Tuning a nanobody against a DUF4440 protein

The target is a DUF4440 domain-containing protein from Actinomycetes, possibly just one domain of it: MSSEVHEAASGQAEERAIRALFEATSAAWSDGDAGAFVGRYAQDATVILPGVHLRDRDGIRSAMGAAFAGPLKGSRRIHTTETVRFLGPDVAVVVTRSVTTFAGEVEPPADRWELATWTLVRRGGEWLVEAYHSSPAGLSG

The starting binder was a nanobody of 114 residues: DVQLQESGGGLVQAGGSLRLSCAASGSISVFQFVGWWRQAPGKEREFVARIDSYRRTYLADSVKGRFTISIDSAENTLALQMNRLKPEDTAVYYCFAFNLLQYWGQGTQVTVSS

This is the structural model for those sequences.
């Protein structure tokens, strides 16, 4: 029984699935599509960042929809995975470096990067965002 | 919850200047950016200028070279210096702050007469 090789390959498959989730949310952001954006969020998902606490998928969809219609129109958001830790077969904690490039910018400035922690849960064969928390990656000078 | 209060609007002749100010009840530093939008009668609200937490500025093409946006950190206020005003700049000007959620002031009227 080669369970170690099988688990490593399964772990790589689940890591790829998680990266695909981030790519899908980034694509939805670029499209300004709030419905697609929250498509991989759990019903009771939470989002926290400085000054913001969204308590469920409907609140996230509403905030993103308004933002895509205004301040985030034409923006792009990128997530670069730093770590993926599996706490069990259906729970992962992920750290990303993330940044938004606003309309009219060629590239994001170096000091806009954020660190984010994601709690992901697997339900029905799909990974969903259960919690998201982000803050600026650097300390102000 | 953050509250924004504009001041400095008024009546000015074409070619003149006004300086708008916006006081925030909470620290401006928590926002990805703060800025100004305006709405003329019968038109949609439109972007004027923004400044981010690192003091980078972005202005609408229609106001470049005439308007300057700045933050006074000591006073926790946002300012818009408007020079060479035109009748087309007549609008209600709204202070605006963004960190995923959108916060709006109540607006201040700017009227530019010919």
């Amino acid at each position: 029984m080669s369970s170690e090789v099988h688990e490593a390959a399964s772990g790589q498959a689940e890591e790829r699935a998680i990266r695909a989730l981030f790519e899908a949310t980034s694509a939805a952001w670029s499209d300004g599509d709030a419905g697609a954006f929250v498509g991989r969020y759990a019903q009771d998902a939470t989002v926290i960042l400085p000054g913001v606490h969204l308590r469920d998928r409907d609140g996230i969809r509403s905030a993103m929809g308004a933002a895509f219609a205004g301040p985030l129109k034409g923006s792009r958001r990128i997530h670069t995975t730093e770590t993926v830790r599996f706490l069990g077969p259906d729970v992962a904690v992920v750290v990303t470096r993330s940044v938004t490039t606003f309309a009219g910018e060629v590239e994001p400035p170096a000091d806009r990067w954020e660190l984010a922690t994601w709690t992901l849960v697997r339900r029905g064969g799909e990974w969903l965002v259960e919690a998201y928390h982000s803050s600026p990656a650097g300390l102000s000078g | 919850d953050v509250q924004l209060q504009e001041s400095g609007g008024g009546l000015v002749q074409a070619g003149g200047s006004l300086r708008l100010s916006c006081a925030a009840s909470g620290s401006i530093s928590v926002f990805q950016f703060v800025g100004w939008w305006r709405q003329a009668p019968g038109k949609e609200r439109e972007f004027v200028a923004r400044i981010d937490s690192y003091r980078r500025t972005y202005l609408a093409d229609s106001v470049k070279g005439r308007f300057t946006i700045s933050i006074d950190s000591a006073e926790n206020t946002l300012a818009l210096q408007m020079n060479r005003l035109k009748p087309e700049d007549t609008a209600v000007y709204y202070c605006f702050a963004f960190n995923l959620l959108q916060y709006w002031g109540q607006g201040t009227q700017v009227t530019v007469s010919s």

Residues are numbered sequentially along each chain, without an antibody numbering scheme. The site on the target had a largely nonpolar side, running from Leu49 to Val52 and across a helix and loop from Met64 to Leu72. The nanobody's CDR3 loop lay there, while CDR1 met the target's Phe102 and CDR2 reached a more polar region around the target's Asp111. All the structures and outcomes here were computed, and none has been checked by experiment.

The first step combined F33I in CDR1 with L100M in CDR3, and the predicted affinity fell sharply. The binder's Phe33 had rested against the target's Phe102, and its Leu100 against the target's Met64. Both replacements were still hydrophobic, yet the variant had no reliable docked position. Either change of shape could have been responsible, and the starting design remained the running best.

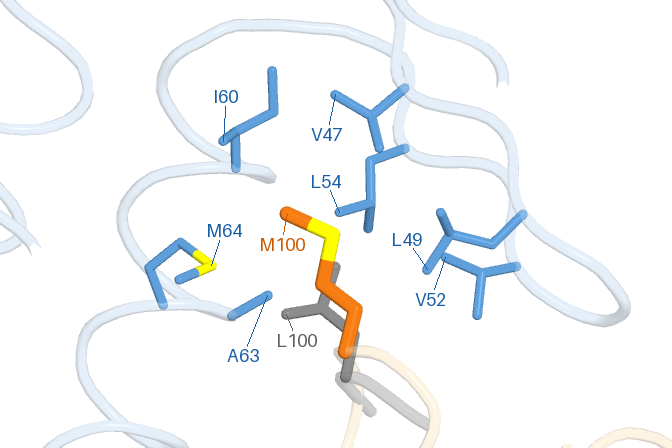
L100M near the target's Leu49, Val52 and Met64, with the old side chain in gray, the new one in orange and target residues in blue. Throughout, dashed lines are the polar contacts of just the one model drawn; only those that persist from model to model count as bonds in the text.

F98L, in CDR3, greatly reduced predicted binding. The binder's Phe98 had spread its ring over the target's Ala67, Pro71 and Leu72, and with leucine there the model could not place the nanobody confidently. Aromatic faces stack well on proline, and a smaller, branched side chain probably could not cover the same surface.

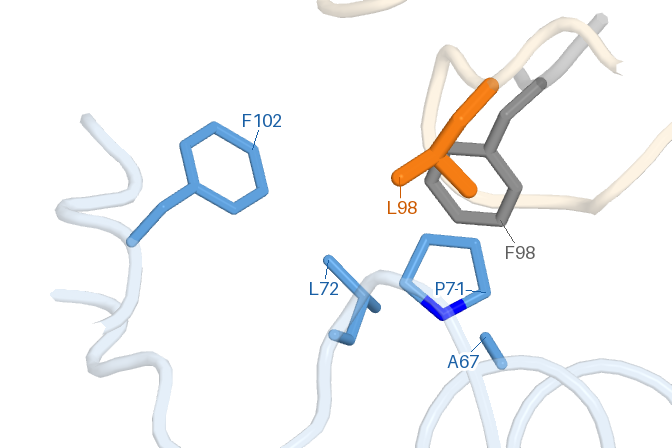
F98L beside the target's Ala67, Pro71 and Leu72.

With F33W and Q102W together, the binder's modelled hold loosened drastically. Its Phe33 had touched the target's Phe102, while its Gln102, in CDR3, had hydrogen-bonded to the backbone of the target's Ala66 and leaned on Pro71. No dependable pose emerged. Tryptophan may have been too bulky at either position, but this step could not say which.

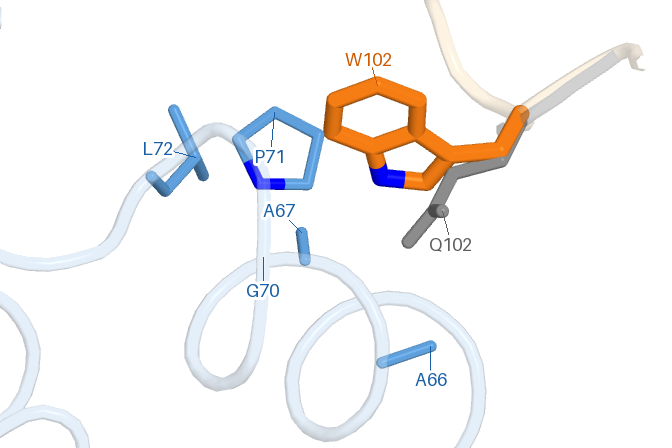
Q102W, with the variant laid onto the earlier design's pose, near the target's Ala66, Ala67 and Pro71.

The model said that L101I, in CDR3, weakened the interface. The binder's residue sat against the target's Val52 both before and after, so the contacts did not explain the loss. Isoleucine branches closer to the backbone than leucine, which may have suited the loop less well.

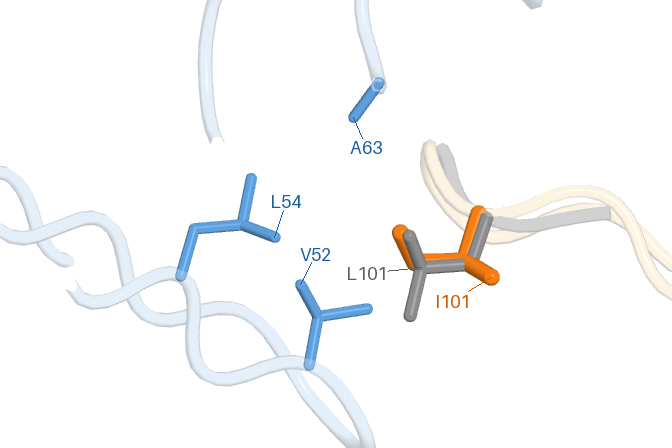
L101I near the target's Val52, Leu54 and Ala63.

After Q102W alone, predicted binding deteriorated badly. The glutamine's contacts with the target's Ala66 and Pro71 gave way to an uncertain pose, suggesting too little room for a large double ring beside the target's helix. This mutation was enough to account for the earlier result with both tryptophans, leaving the effect of F33W unknown.

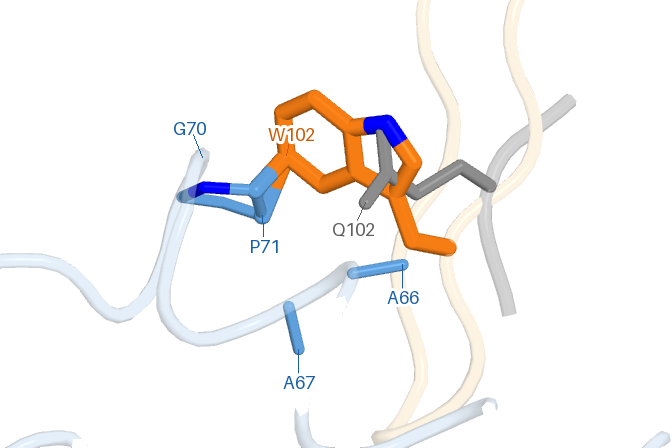
Q102W beside the target's Ala66, Ala67, Gly70 and Pro71.

With Y58W introduced in CDR2, the computed affinity held about steady. The binder's Tyr58 had made no consistent contact, and the tryptophan only grazed the target's Glu105 and Arg112. Nearby, the binder's Arg56 lost its salt bridge to the target's Asp111. Either these changes offset each other or neither mattered much, and the tyrosine stayed.

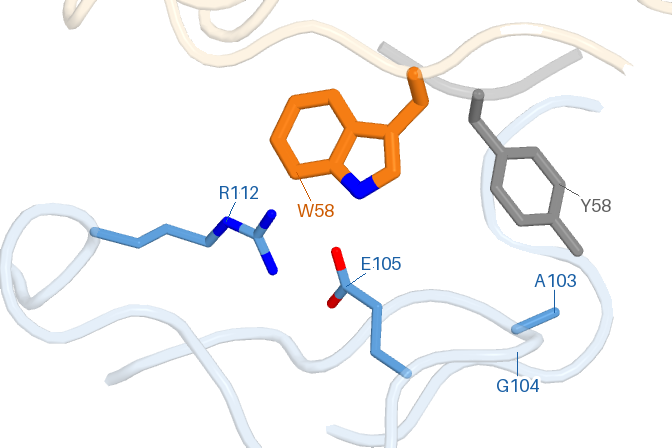
Y58W near the target's Gly104, Glu105 and Arg112.

Pairing Y54G in CDR2 with F98L reduced predicted binding. The binder's Tyr54 had lain against the target's Asp111 and hydrogen-bonded to its backbone, and Phe98 had covered the patch around the target's Pro71. The variant could not be docked with confidence. Since F98L alone had caused a steeper drop, there was no reason to blame the glycine. The starting design was still the running best.

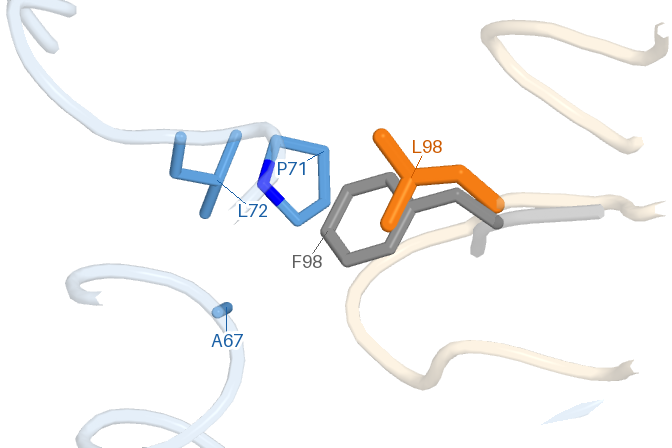
F98L, from the variant also carrying Y54G, by the target's Ala67, Pro71 and Leu72.

With N99I in CDR3, the predicted grip became far looser. The binder's Asn99 had made a hydrogen bond to the backbone of the target's Pro50 and nestled against Val52. Isoleucine has no side-chain group able to make such a bond, which may be why no trustworthy pose remained. Even a nonpolar surface can expose backbone atoms that need a polar partner.

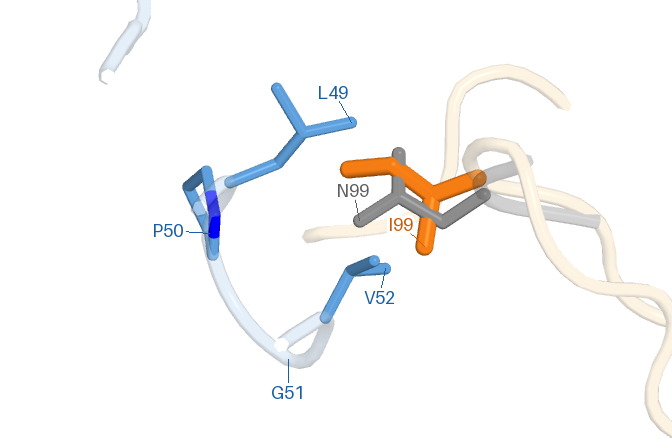
N99I next to the target's Pro50, Gly51 and Val52.

The model said that V30I in CDR1, together with Y54G, greatly strengthened the interface. The binder's Val30 had brushed the target's Pro50, and isoleucine also brushed Gly51. Glycine at binder position 54 gave up the tyrosine's hydrogen bond and kept only a faint contact with the target's Asp111. These contacts hardly explained so large a gain. Glycine may have let CDR2 settle more comfortably, but neither mutation was tested alone. Both were carried into the new running best.

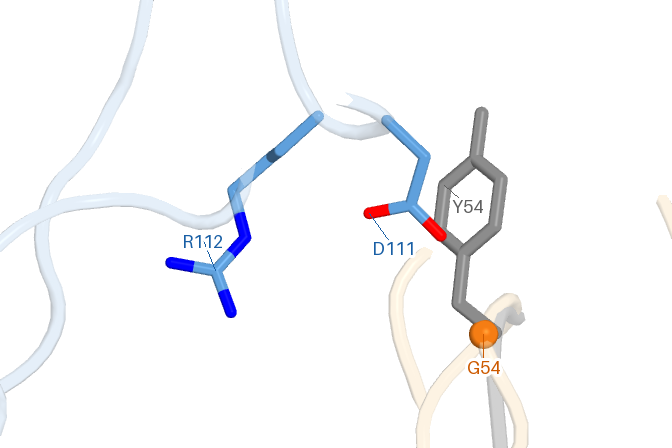
Y54G, from the variant also carrying V30I, near the target's Asp111 and Arg112.

After R56H in CDR2, predicted binding remained comparable. The binder's Arg56 had touched the target's Pro109 and paired with Asp111, but it also sat near the like-charged Arg112. Histidine kept only the proline contact, so losing an attraction and a repulsion together may have roughly cancelled out. The arginine was retained.

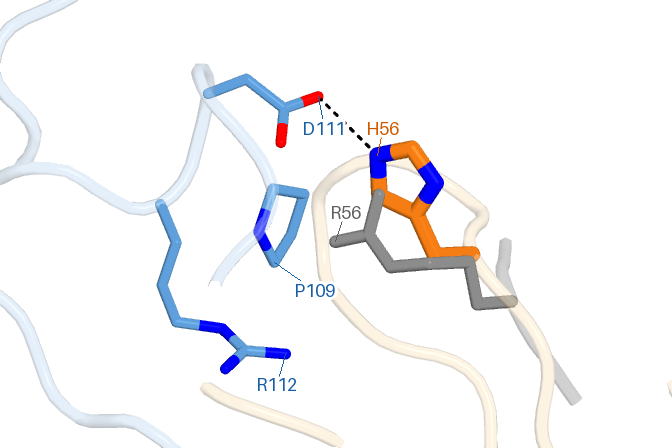
R56H beside the target's Pro109, Asp111 and Arg112.

With F33L introduced, the predicted affinity rose. In the running best, the binder's Phe33 had touched the target's Pro71 and Phe102, whereas leucine touched only Phe102. CDR2 shifted its contacts too: the binder's Arg50 gained a hydrogen bond to the backbone of the target's Ala103, and its Tyr58 traded a hydrogen bond to the target's Glu105 for packing against Gly104. Leucine's shape may have let that target loop sit more snugly. This variant became the running best.

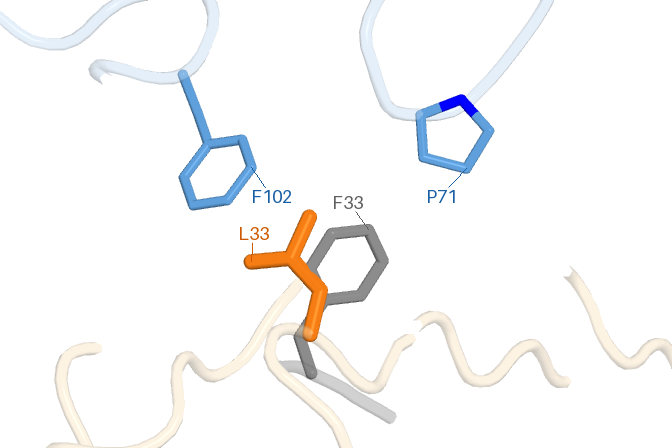
F33L near the target's Pro71 and Phe102.

Q102V boosted computed binding and was also carried forward. The binder's glutamine had hydrogen-bonded to the target's Ala66 and touched Pro71. Valine gave up that bond but tucked against Ala66, Ala67 and Pro71. Given the result with tryptophan, this nonpolar spot seemed to suit a compact hydrophobic side chain.

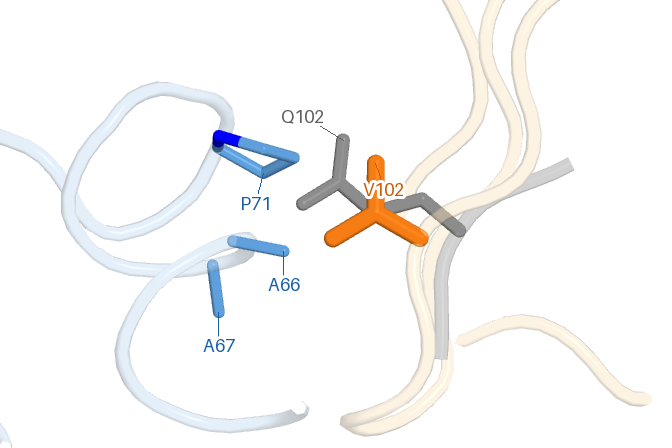
Q102V against the target's Ala66, Ala67 and Pro71.

With R50L and D52E, both in CDR2, the modelled hold slackened considerably. Leucine lost the arginine's hydrogen bond to the target's Ala103 and found no stable contact of its own. Glutamate, like the aspartate before it, paired with the target's Arg112 while sitting near the like-charged Glu105. The binder's Tyr58 also swapped back from the target's Gly104 to Glu105. The lost arginine was the likelier cause, though the longer acid could not be cleared.

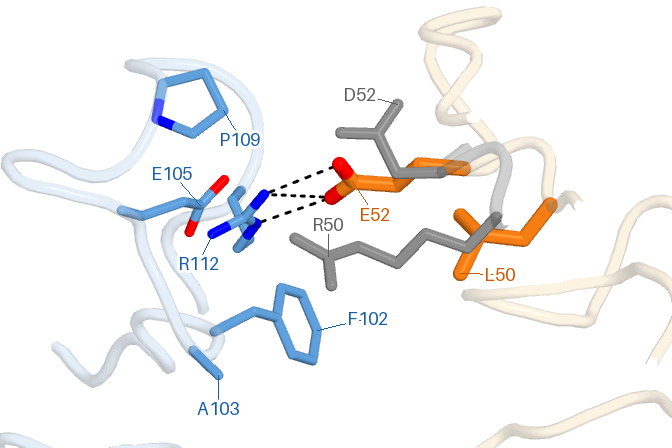
R50L and D52E near the target's Ala103, Glu105 and Arg112.

The model said that Q32V with L33R, both in CDR1, weakened the interface. Valine settled onto the target's Phe102, which glutamine had only skimmed, while arginine made just glancing contact with Phe102 and Pro71. Elsewhere, new contacts included a hydrogen bond from the binder's Ser53 to the target's Arg112. However, the binder's Trp37 left the target's Gly70, its Arg50 left Ala103, and its Asp52 lost the salt bridge to Arg112. A charge in this nonpolar spot may have driven the rearrangement, but the two mutations were not separated.

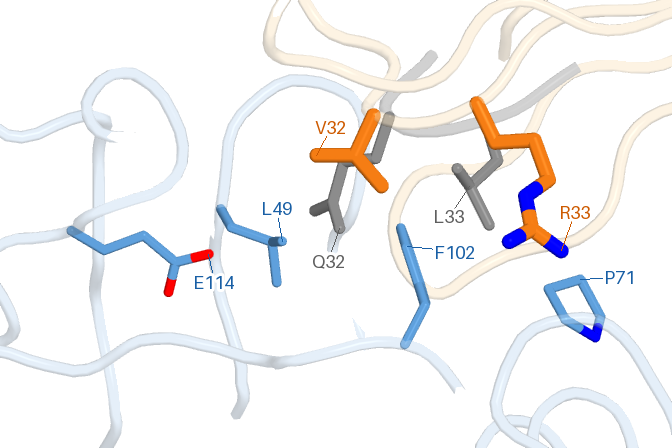
Q32V and L33R near the target's Leu49, Pro71 and Phe102.

After F98Y, predicted binding was essentially unchanged. Tyrosine covered the target's Ala67, Pro71 and Leu72 just as phenylalanine had. Set beside F98L, this suggested that the ring was what mattered and that an added hydroxyl was tolerated. The phenylalanine stayed.

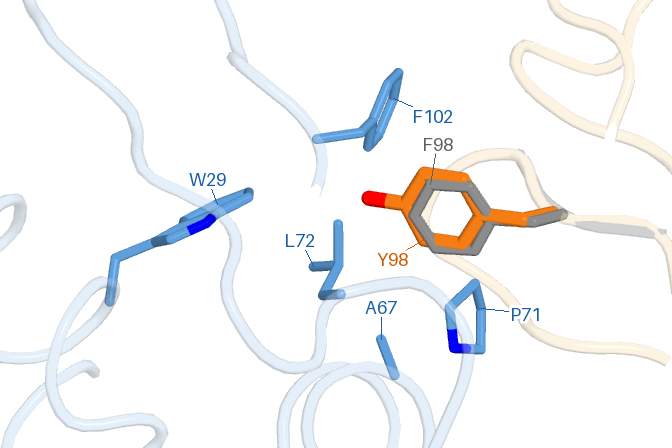
F98Y against the target's Ala67, Pro71 and Leu72.

The best design overall carried V30I, F33L, Y54G and Q102V, and was predicted to bind far better than the start, with a confidently modelled interface: DVQLQESGGGLVQAGGSLRLSCAASGSISIFQLVGWWRQAPGKEREFVARIDSGRRTYLADSVKGRFTISIDSAENTLALQMNRLKPEDTAVYYCFAFNLLVYWGQGTQVTVSS

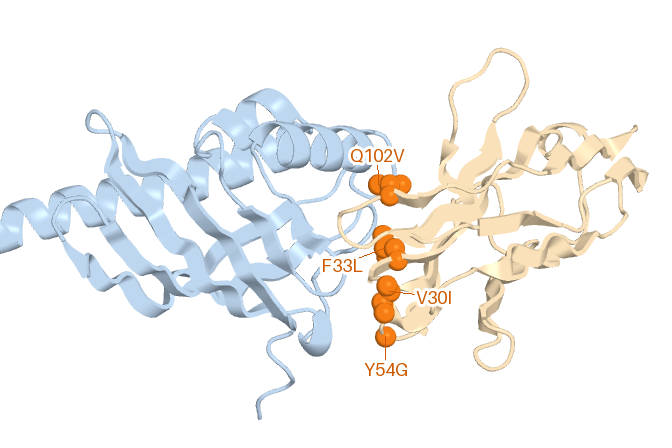
The whole final complex, with the target in pale blue, the binder in pale orange and the side chains that differ from the start as orange spheres.

For this target, the predictions favor a closely fitted, mostly hydrophobic CDR3. The patch around the target's Ala67 and Pro71 wants an aromatic ring at binder position 98 and a compact valine at 102, with the binder's Phe96 and framework Trp37 alongside. Near the target's Pro50 and Val52, they favor keeping the binder's hydrogen-bonding Asn99, followed by its leucines at 100 and 101. The target's Phe102 is best met by leucine at binder position 33, and its Ala103 and Arg112 appear well served by the binder's Arg50 and Asp52. Ile30 and Gly54 in the binder are favored as a pair, while positions 56 and 58 seem more forgiving. The changes to avoid, by these predictions, are leucine at 98, isoleucine at 99 or 101, and tryptophan at 102, with more tentative warnings against a charge at 33 or the loss of Arg50.